The target is DNA-processing protein DprA from Flavobacteriaceae.

Target sequence: MIQQMNIPQGHIQPKREVPSYLSKGLDFKGNKELLQHPKKIAIIGSRKPTAKGEKAAKEIALTMIQNNCVIVSGLAEGIDTIAHTITLDNQGNTIAVIGTPIDKVYPKQNAALSQTIADKGLILSQFPLGTPVRPSNFPQRNKTMAYLCLATFICDATAKSGTRHQALEALKHHKSVYIMEHIIDAEVPWALKLLEKGAKKLTFDMISKLKP

Starting minibinder sequence: MEEEEFEEYKDYNIKINGETIRIKYRRQKVNGEKYLKILVIEDDEEKRKRKAEELKEYLEDKYGVEVLYIDYNEDLKAIALYIELDEELVKDLE

Structure prediction before any mutation:
């Protein structure tokens, strides 16, 4: 039986002015209606999370699912995988925004997860078919997530984490940014600076009380 | 418009868990942002993949960097790792 051969696929060209990194639009696989969902939130963090980072990602995802939010992440290892997996396991809606053309999966170990997201959620790529994967794709993909979501949750990070760029882009577009307490307690310099720019410290006690 | 600049590759042998991994590396710049491209050089396909994964883990553990992308099809004898430029890492390679 040819089954998931019927997964919707296509291209979405923006009808309005968008940041330059979205000027060529988005290729998609899955339920394109999720792109228009008003309560999209990003859960991001380290590719090798700490126990606190993992706990944060799980609790935030569960709370946001209960609040009818769509969980957006980047299909990377670590926090991204946790966010997608928890959401799928709990019958929530998730979007993966990827740094490769829509027909490529990266990392390879997330191939099955990618297929499940295409079946039950949505995969988006701003990188046209046939173009090479460049290292700059991944920071650009992160900016796309910041733009598409109303809030960004940083669950784990270090001084060298690329998540800092996504957070700055979210603030640039007047979106909410939440930084877990353990990142602030570790005095990560860019995180402290983001608080000055309007990001909010999030404690574990506050997670269950979040209202999107 | 995407702008890309890169240096010539330099050779280096890196020792990980008692095993020597032959690499080539270069700095490159894409749209004003600096990256490091590292090639894992190995004739045997299965060894090449294993060494690339070991190198990824080593770099992430030792330097706290994030490997942005691994191109498993860079060349018949090479796998490429792309990371944001990290001065501590580059200093150790030089």
């Amino acid at each position: 039986m040819i089954q998931q051969m019927n997964i919707p696929q296509g291209h979405i060209q923006p009808k309005r002015e968008v940041p330059s990194y979205l000027s060529k639009g988005l290729d998609f696989k899955g339920n394109k209606e999720l792109l228009q969902h008003p309560k999209k939130i990003a859960i991001i963090g380290s590719r090798k999370p700490t126990a606190k980072g993992e706990k944060a990602a799980k609790e935030i995802a569960l709370t946001m699912i209960q609040n009818n939010c769509v969980i957006v992440s980047g299909l990377a290892e670590g926090i991204d995988t946790i966010a997608h997996t928890i959401t799928l396991d709990n019958q929530g809606n998730t979007i993966a925004v990827i740094g490769t053309p829509i027909d490529k999966v990266y990392p390879k170990q997330n191939a099955a997860l990618s297929q499940t997201i295409a079946d039950k959620g949505l995969i988006l790529s701003q990188f046209p078919l046939g173009t090479p994967v460049r290292p700059s794709n991944f920071p650009q993909r992160n900016k796309t997530m910041a733009y598409l979501c109303l809030a960004t949750f940083i669950c784990d990070a270090t001084a060298k984490s690329g998540t800092r760029h996504q957070a700055l882009e979210a603030l640039k577009h007047h979106k909410s940014v939440y930084i877990m307490e353990h990142i602030i307690d570790a005095e990560v310099p860019w995180a402290l600076k983001l608080l000055e720019k309007g990001a909010k410290k999030l404690t574990f006690d506050m997670i269950s009380k979040l209202k999107p | 418009m995407e702008e890309e600049e890169f240096e010539e590759y330099k050779d280096y042998n890196i020792k990980i868990n008692g095993e020597t991994i032959r690499i080539k590396y270069r700095r490159q710049k894409v749209n004003g942002e600096k990256y490091l491209k590292i090639l894992v050089i190995e004739d045997d396909e299965e060894k090449r993949k294993r060494k690339a994964e070991e190198l990824k883990e080593y770099l992430e553990d030792k330097y706290g960097v994030e490997v942005l992308y691994i191109d498993y099809n860079e060349d018949l004898k090479a796998i490429a790792l792309y990371i944001e430029l990290d001065e501590e890492l580059v200093k150790d390679l030089e």

All structures and outcomes described here are model predictions, untested by experiment.

The first step put histidine in place of the binder's Tyr35 and arginine in place of Glu60. Predicted binding was sharply reduced. Tyr35 had rested against target Pro135 and Ser136, and Glu60 had formed a salt bridge with target Lys48. The variant could not be placed reliably on the target. Arginine may have repelled the lysine, or histidine may have covered the proline poorly.

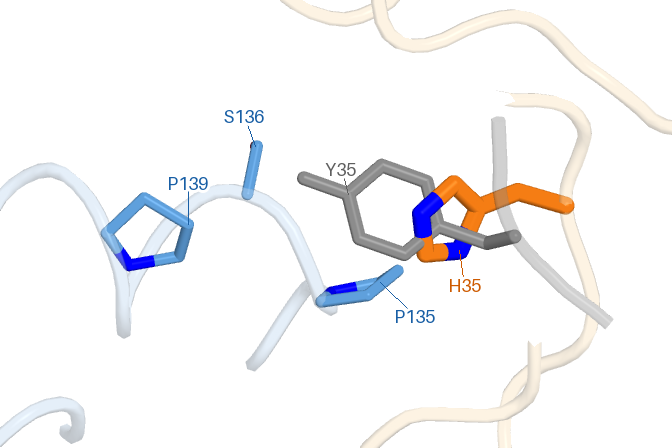
Histidine in place of Tyr35 near target Pro135, Ser136 and Pro139, with the old side chain gray, the new one orange and target residues blue. Throughout, dashed lines are the polar contacts of just the one model drawn; a bond that most other predictions lack is treated as absent in the text.

Aspartate in place of Tyr69 ranked far worse. This strand tyrosine had packed against target Tyr106, Val133 and Phe138, and without it no dependable binding mode emerged. A short, charged side chain is probably a poor partner for so nonpolar a patch.

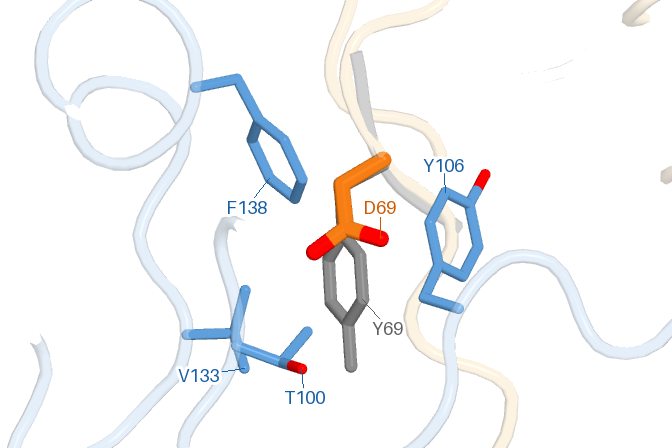
Aspartate in place of Tyr69, overlaid on the baseline pose, with target Thr100, Tyr106, Val133 and Phe138.

Glycine in place of Tyr69, with leucine in place of Ile70, sent computed binding far down. Ile70 had lain against target Tyr106 and hydrogen-bonded to it through the backbone. The new arrangement was uncertain. Leucine keeps the nonpolar character, so loss of the neighboring ring is the likelier cause, although the mutations were not separated.

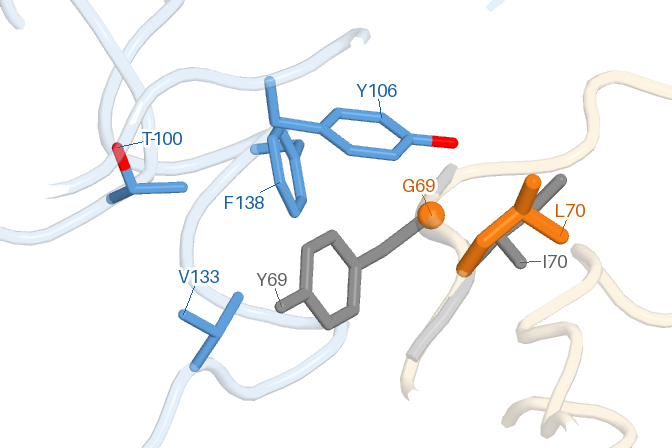
Glycine in place of Tyr69 and leucine in place of Ile70, overlaid on the baseline pose, with target Thr100, Tyr106, Val133 and Phe138.

The next step placed asparagine at Lys56 and methionine at Glu57, in the binder's first helix. By the model, this variant was much less likely to bind. Lys56 had paired with target Glu77, and Glu57 with target Lys48. Neutral replacements cannot form these salt bridges, which may explain why no convincing complex was found.

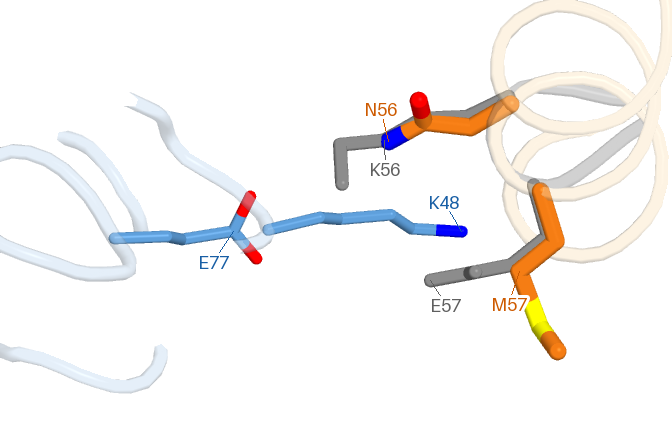
Asparagine in place of Lys56 and methionine in place of Glu57, overlaid on the baseline pose, with target Lys48 and Glu77.

Glutamine in place of Glu2 and leucine in place of Gly64 gave a design far inferior by the score. Glu2 had formed a salt bridge with target Arg134, while Gly64, in a loop, had only brushed target Thr158 and Lys160. The variant's position was unresolved. Either the lost charge or new bulk in that loop could have been responsible.

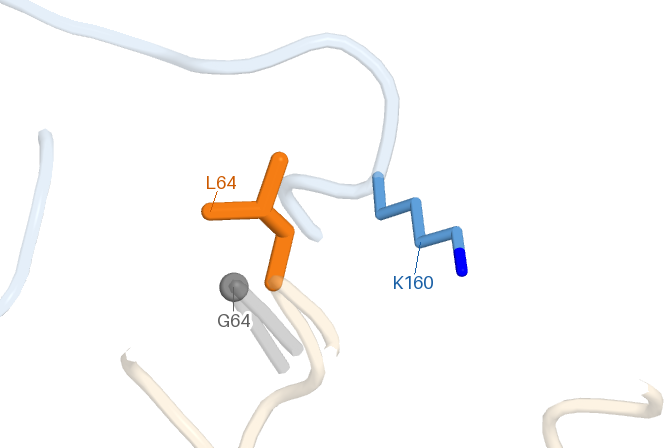
Leucine in place of Gly64, with target Lys160.

With phenylalanine in place of Asn31 and leucine in place of Glu57, predicted binding fell steeply. Asn31 had grazed target Gln140 from a loop, and the Glu57 salt bridge to target Lys48 was again removed. No reliable complex remained to show which mutation mattered.

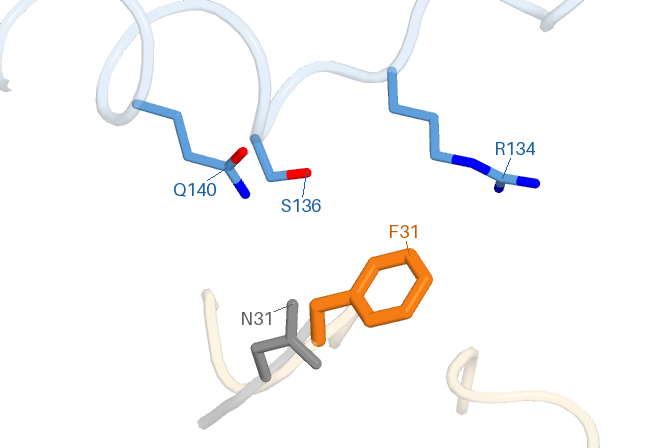
Phenylalanine in place of Asn31, with target Arg134, Ser136 and Gln140.

Tryptophan in place of Leu68 ranked much worse. Leucine had fitted against target Pro135 and Phe138, whereas the variant found no well-defined position. Tryptophan is also hydrophobic, so the likely difficulty was the size and shape of its rigid rings.

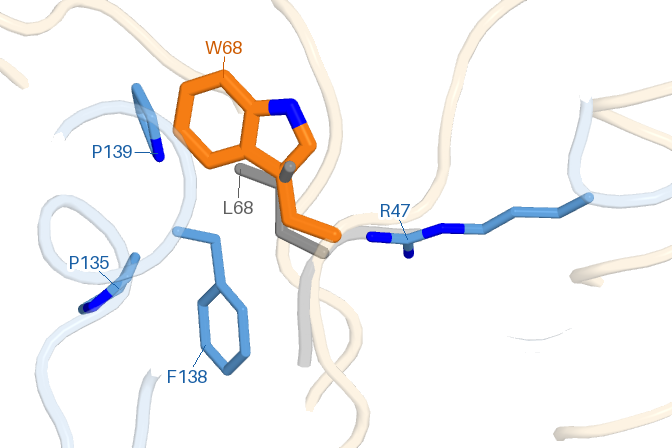
Tryptophan in place of Leu68, with target Arg47, Pro135, Phe138 and Pro139.

Arginine in place of Glu57 left predicted binding about unchanged, and the baseline was kept. The salt bridge to target Lys48 disappeared, and arginine made no lasting contact. That bridge thus seemed dispensable, perhaps because the binder's Glu60 and Asp61 could serve the same lysine. Its loss alone is unlikely to explain the earlier double mutants at this position.

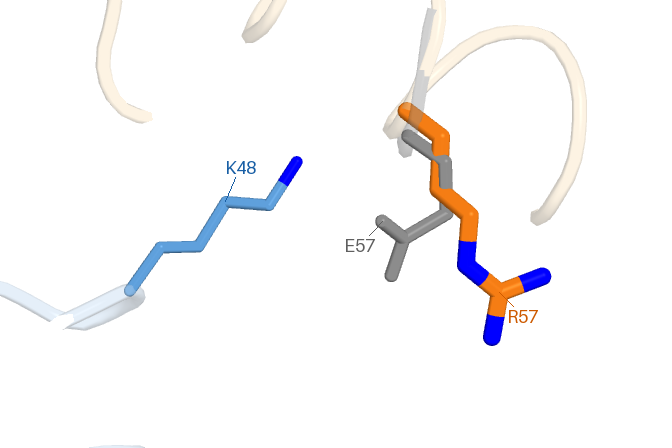
Arginine in place of Glu57, with target Lys48.

Computed binding went far down with arginine in place of Tyr69. No trustworthy pose replaced the packing on target Tyr106, Val133 and Phe138. Together with aspartate and glycine, this suggested that the patch needs a broad ring, for which a long, charged chain is no substitute.

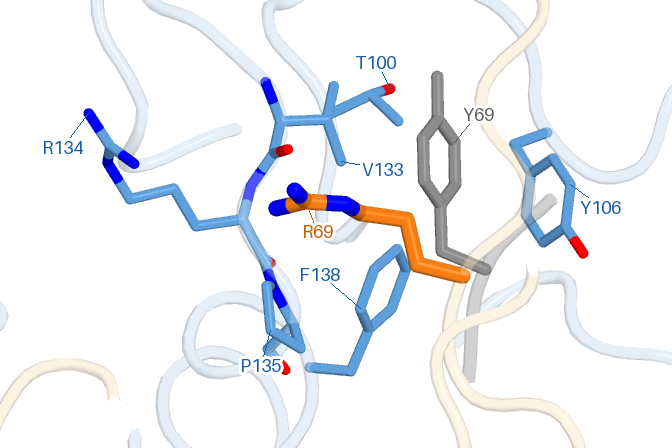
Arginine in place of Tyr69, overlaid on the baseline pose, with target Thr100, Tyr106, Val133, Arg134, Pro135 and Phe138.

Leucine in place of Glu4, with phenylalanine in place of Glu60, ranked better and became the baseline. Position 4 gave up its salt bridge to target Arg134. Phe60 kept the packing on target Lys48, whose hydrocarbon stem can suit a ring, and traded away the salt bridge while removing a negative charge near target Glu77.

Elsewhere, the binder's Glu66 moved its hydrogen bond from the backbone of target Gly162 to that of Arg47, and Glu84 gained one to target His165. The binder's Lys49 also no longer sat near the like charge of target Lys108. The benefit could not be assigned to either mutation alone.

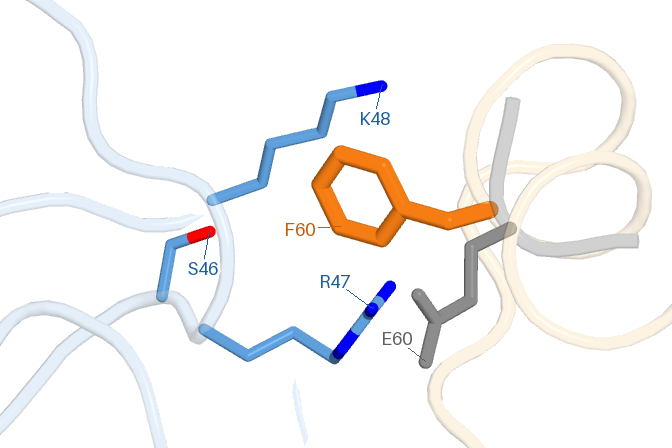
Phenylalanine in place of Glu60, with target Ser46, Arg47 and Lys48.

Leucine in place of Tyr72 and isoleucine in place of Glu84 greatly reduced predicted binding. Tyr72 had leaned on target Lys108, and Glu84 had made a salt bridge to target Arg164 besides its bond to His165. The model could not settle on a complex. Isoleucine's inability to make those polar interactions plausibly contributed.

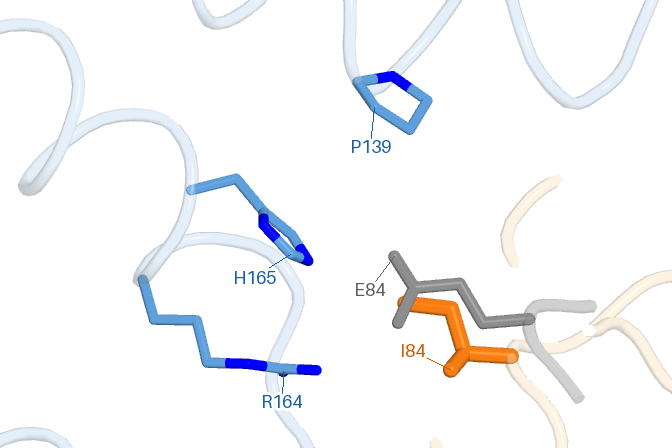
Isoleucine in place of Glu84, with target Pro139, Arg164 and His165.

A variant with alanine in place of Glu66 and arginine in place of Leu68 was far inferior by the score. Glu66 had lain along target Arg47 and bonded to its backbone, which alanine's side chain cannot do. Arginine brought charge to the nonpolar site at target Pro135 and Phe138. Either could account for the absence of a credible pose.

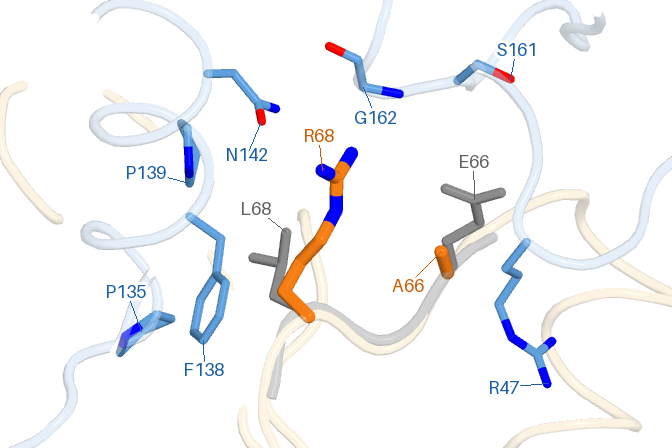
Alanine in place of Glu66 and arginine in place of Leu68, overlaid on the baseline pose, with target Arg47, Pro135, Phe138, Pro139, Asn142, Ser161 and Gly162.

Methionine in place of Leu68, with histidine in place of Asp86, also ranked far worse. Met68 still touched target Pro135 but exchanged Phe138 for Pro139. His86 stayed against target Lys160 without the salt bridge. The binder also lost the packing of Val30 on target Ser136 and the backbone hydrogen bond from Tyr63 to target Lys160, suggesting a loosened fit around both mutations.

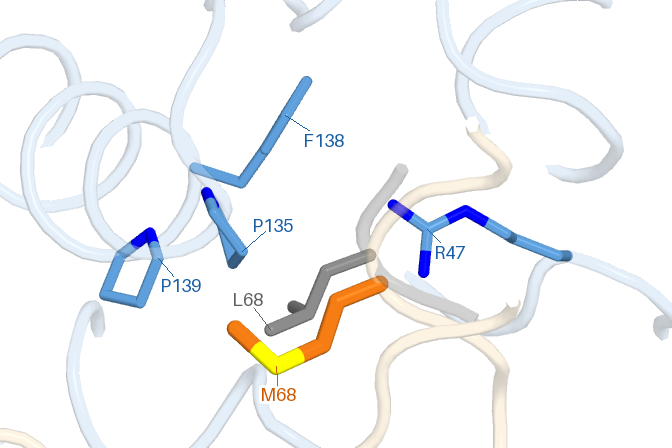
Methionine in place of Leu68, with target Arg47, Pro135, Phe138 and Pro139.

Phenylalanine in place of Tyr35 improved predicted binding and was carried forward. The ring covered target Pro135 and Ser136 as before, so the contacts do not explain the gain. One possibility is that this site prefers a wholly nonpolar ring to the more polar tyrosine or histidine.

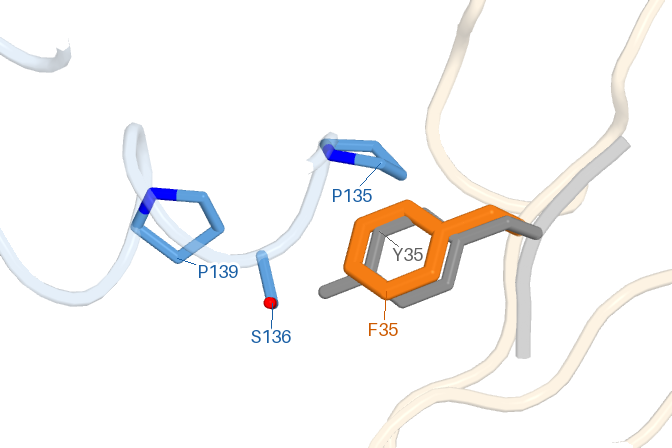
Phenylalanine in place of Tyr35, with target Pro135, Ser136 and Pro139.

Computed binding went up with methionine in place of Gln28 and aspartate in place of Glu57, and both joined the baseline. Gln28 had made no consistent contact, whereas Met28 reached target Pro135. The shorter Asp57 only skimmed target Lys48. Extra nonpolar cover on the proline is a reasonable explanation, though it was not tested alone.

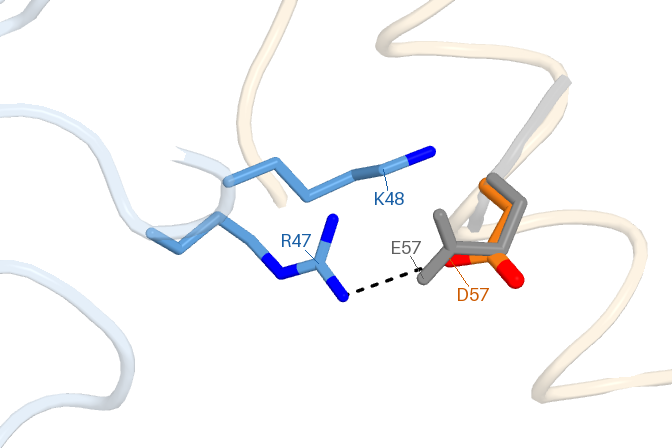
Aspartate in place of Glu57, with target Arg47 and Lys48.

Valine in place of Leu4 and asparagine in place of Asp61 ranked about level with the baseline, which was retained. Position 4 remained at the fringe of target Arg134. Asn61 swapped a salt bridge with target Lys48 for a hydrogen bond, while the binder's Asp57 picked up a salt bridge to that lysine, apparently compensating.

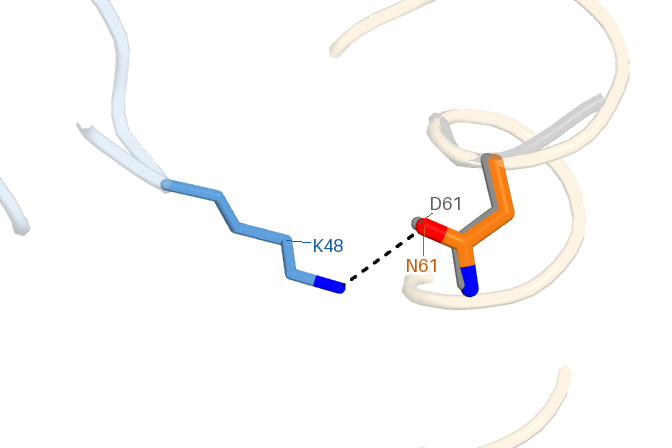
Asparagine in place of Asp61, with target Lys48.

Glutamines in place of Glu33 and Glu84 made the design less likely to bind, by the model, and were not kept. Position 33 stayed peripheral, near target Ser136 and now Pro139. Gln84 lost the salt bridge to target Arg164 and the hydrogen bond to His165. As with isoleucine, this pointed to a role for the charge at 84, although both variants carried a second mutation.

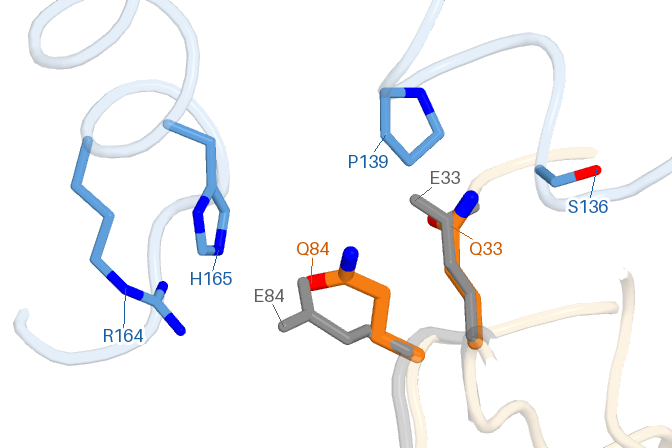
Glutamine in place of Glu84 and of Glu33, with target Ser136, Pro139, Arg164 and His165.

The best design overall carried Leu4, Met28, Phe35, Asp57 and Phe60. It ranked far better than the start, and its interface was predicted with confidence.

Final sequence: MEELEFEEYKDYNIKINGETIRIKYRRMKVNGEKFLKILVIEDDEEKRKRKAEELKDYLFDKYGVEVLYIDYNEDLKAIALYIELDEELVKDLE

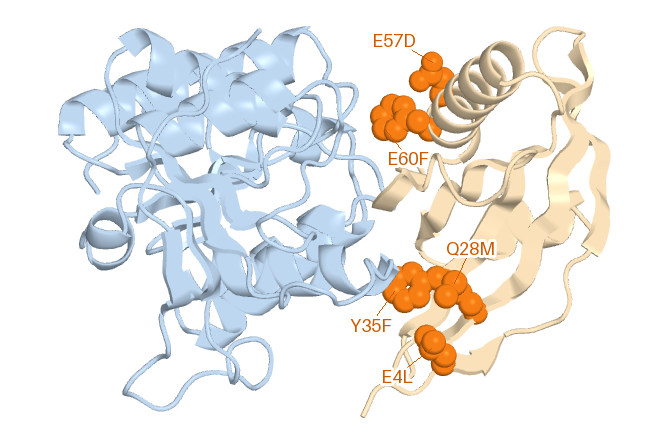
The whole final complex, with the target pale blue, the binder pale orange and side chains that differ from the start as orange spheres.

The predictions favor a closely fitted nonpolar center. The binder's Tyr69 covers target Tyr106, Val133 and Phe138, with Ile70 bonding to Tyr106 through the backbone. Leu68 meets target Pro135 and Phe138, and the binder's Met28, Val30, Phe35 and Tyr82 surround the same proline. Single mutations argue for keeping tyrosine at 69, avoiding charge there, avoiding tryptophan's bulk at 68, and choosing phenylalanine over tyrosine at 35.

Around this center, the predictions favor complementary charges, though the evidence comes mostly from paired mutations. The binder's Glu2 meets target Arg134, Glu84 meets Arg164 and His165, and Asp86 and Glu88 meet Lys160. Its Lys56 pairs with target Glu77, and its Glu66 hydrogen-bonds to target Ser46 and the backbone of Arg47. These side chains, and the small Gly64, seem best preserved. Target Lys48 appears content with a ring at 60 and one acidic partner nearby, while binder positions 4, 57 and 61 allow more freedom.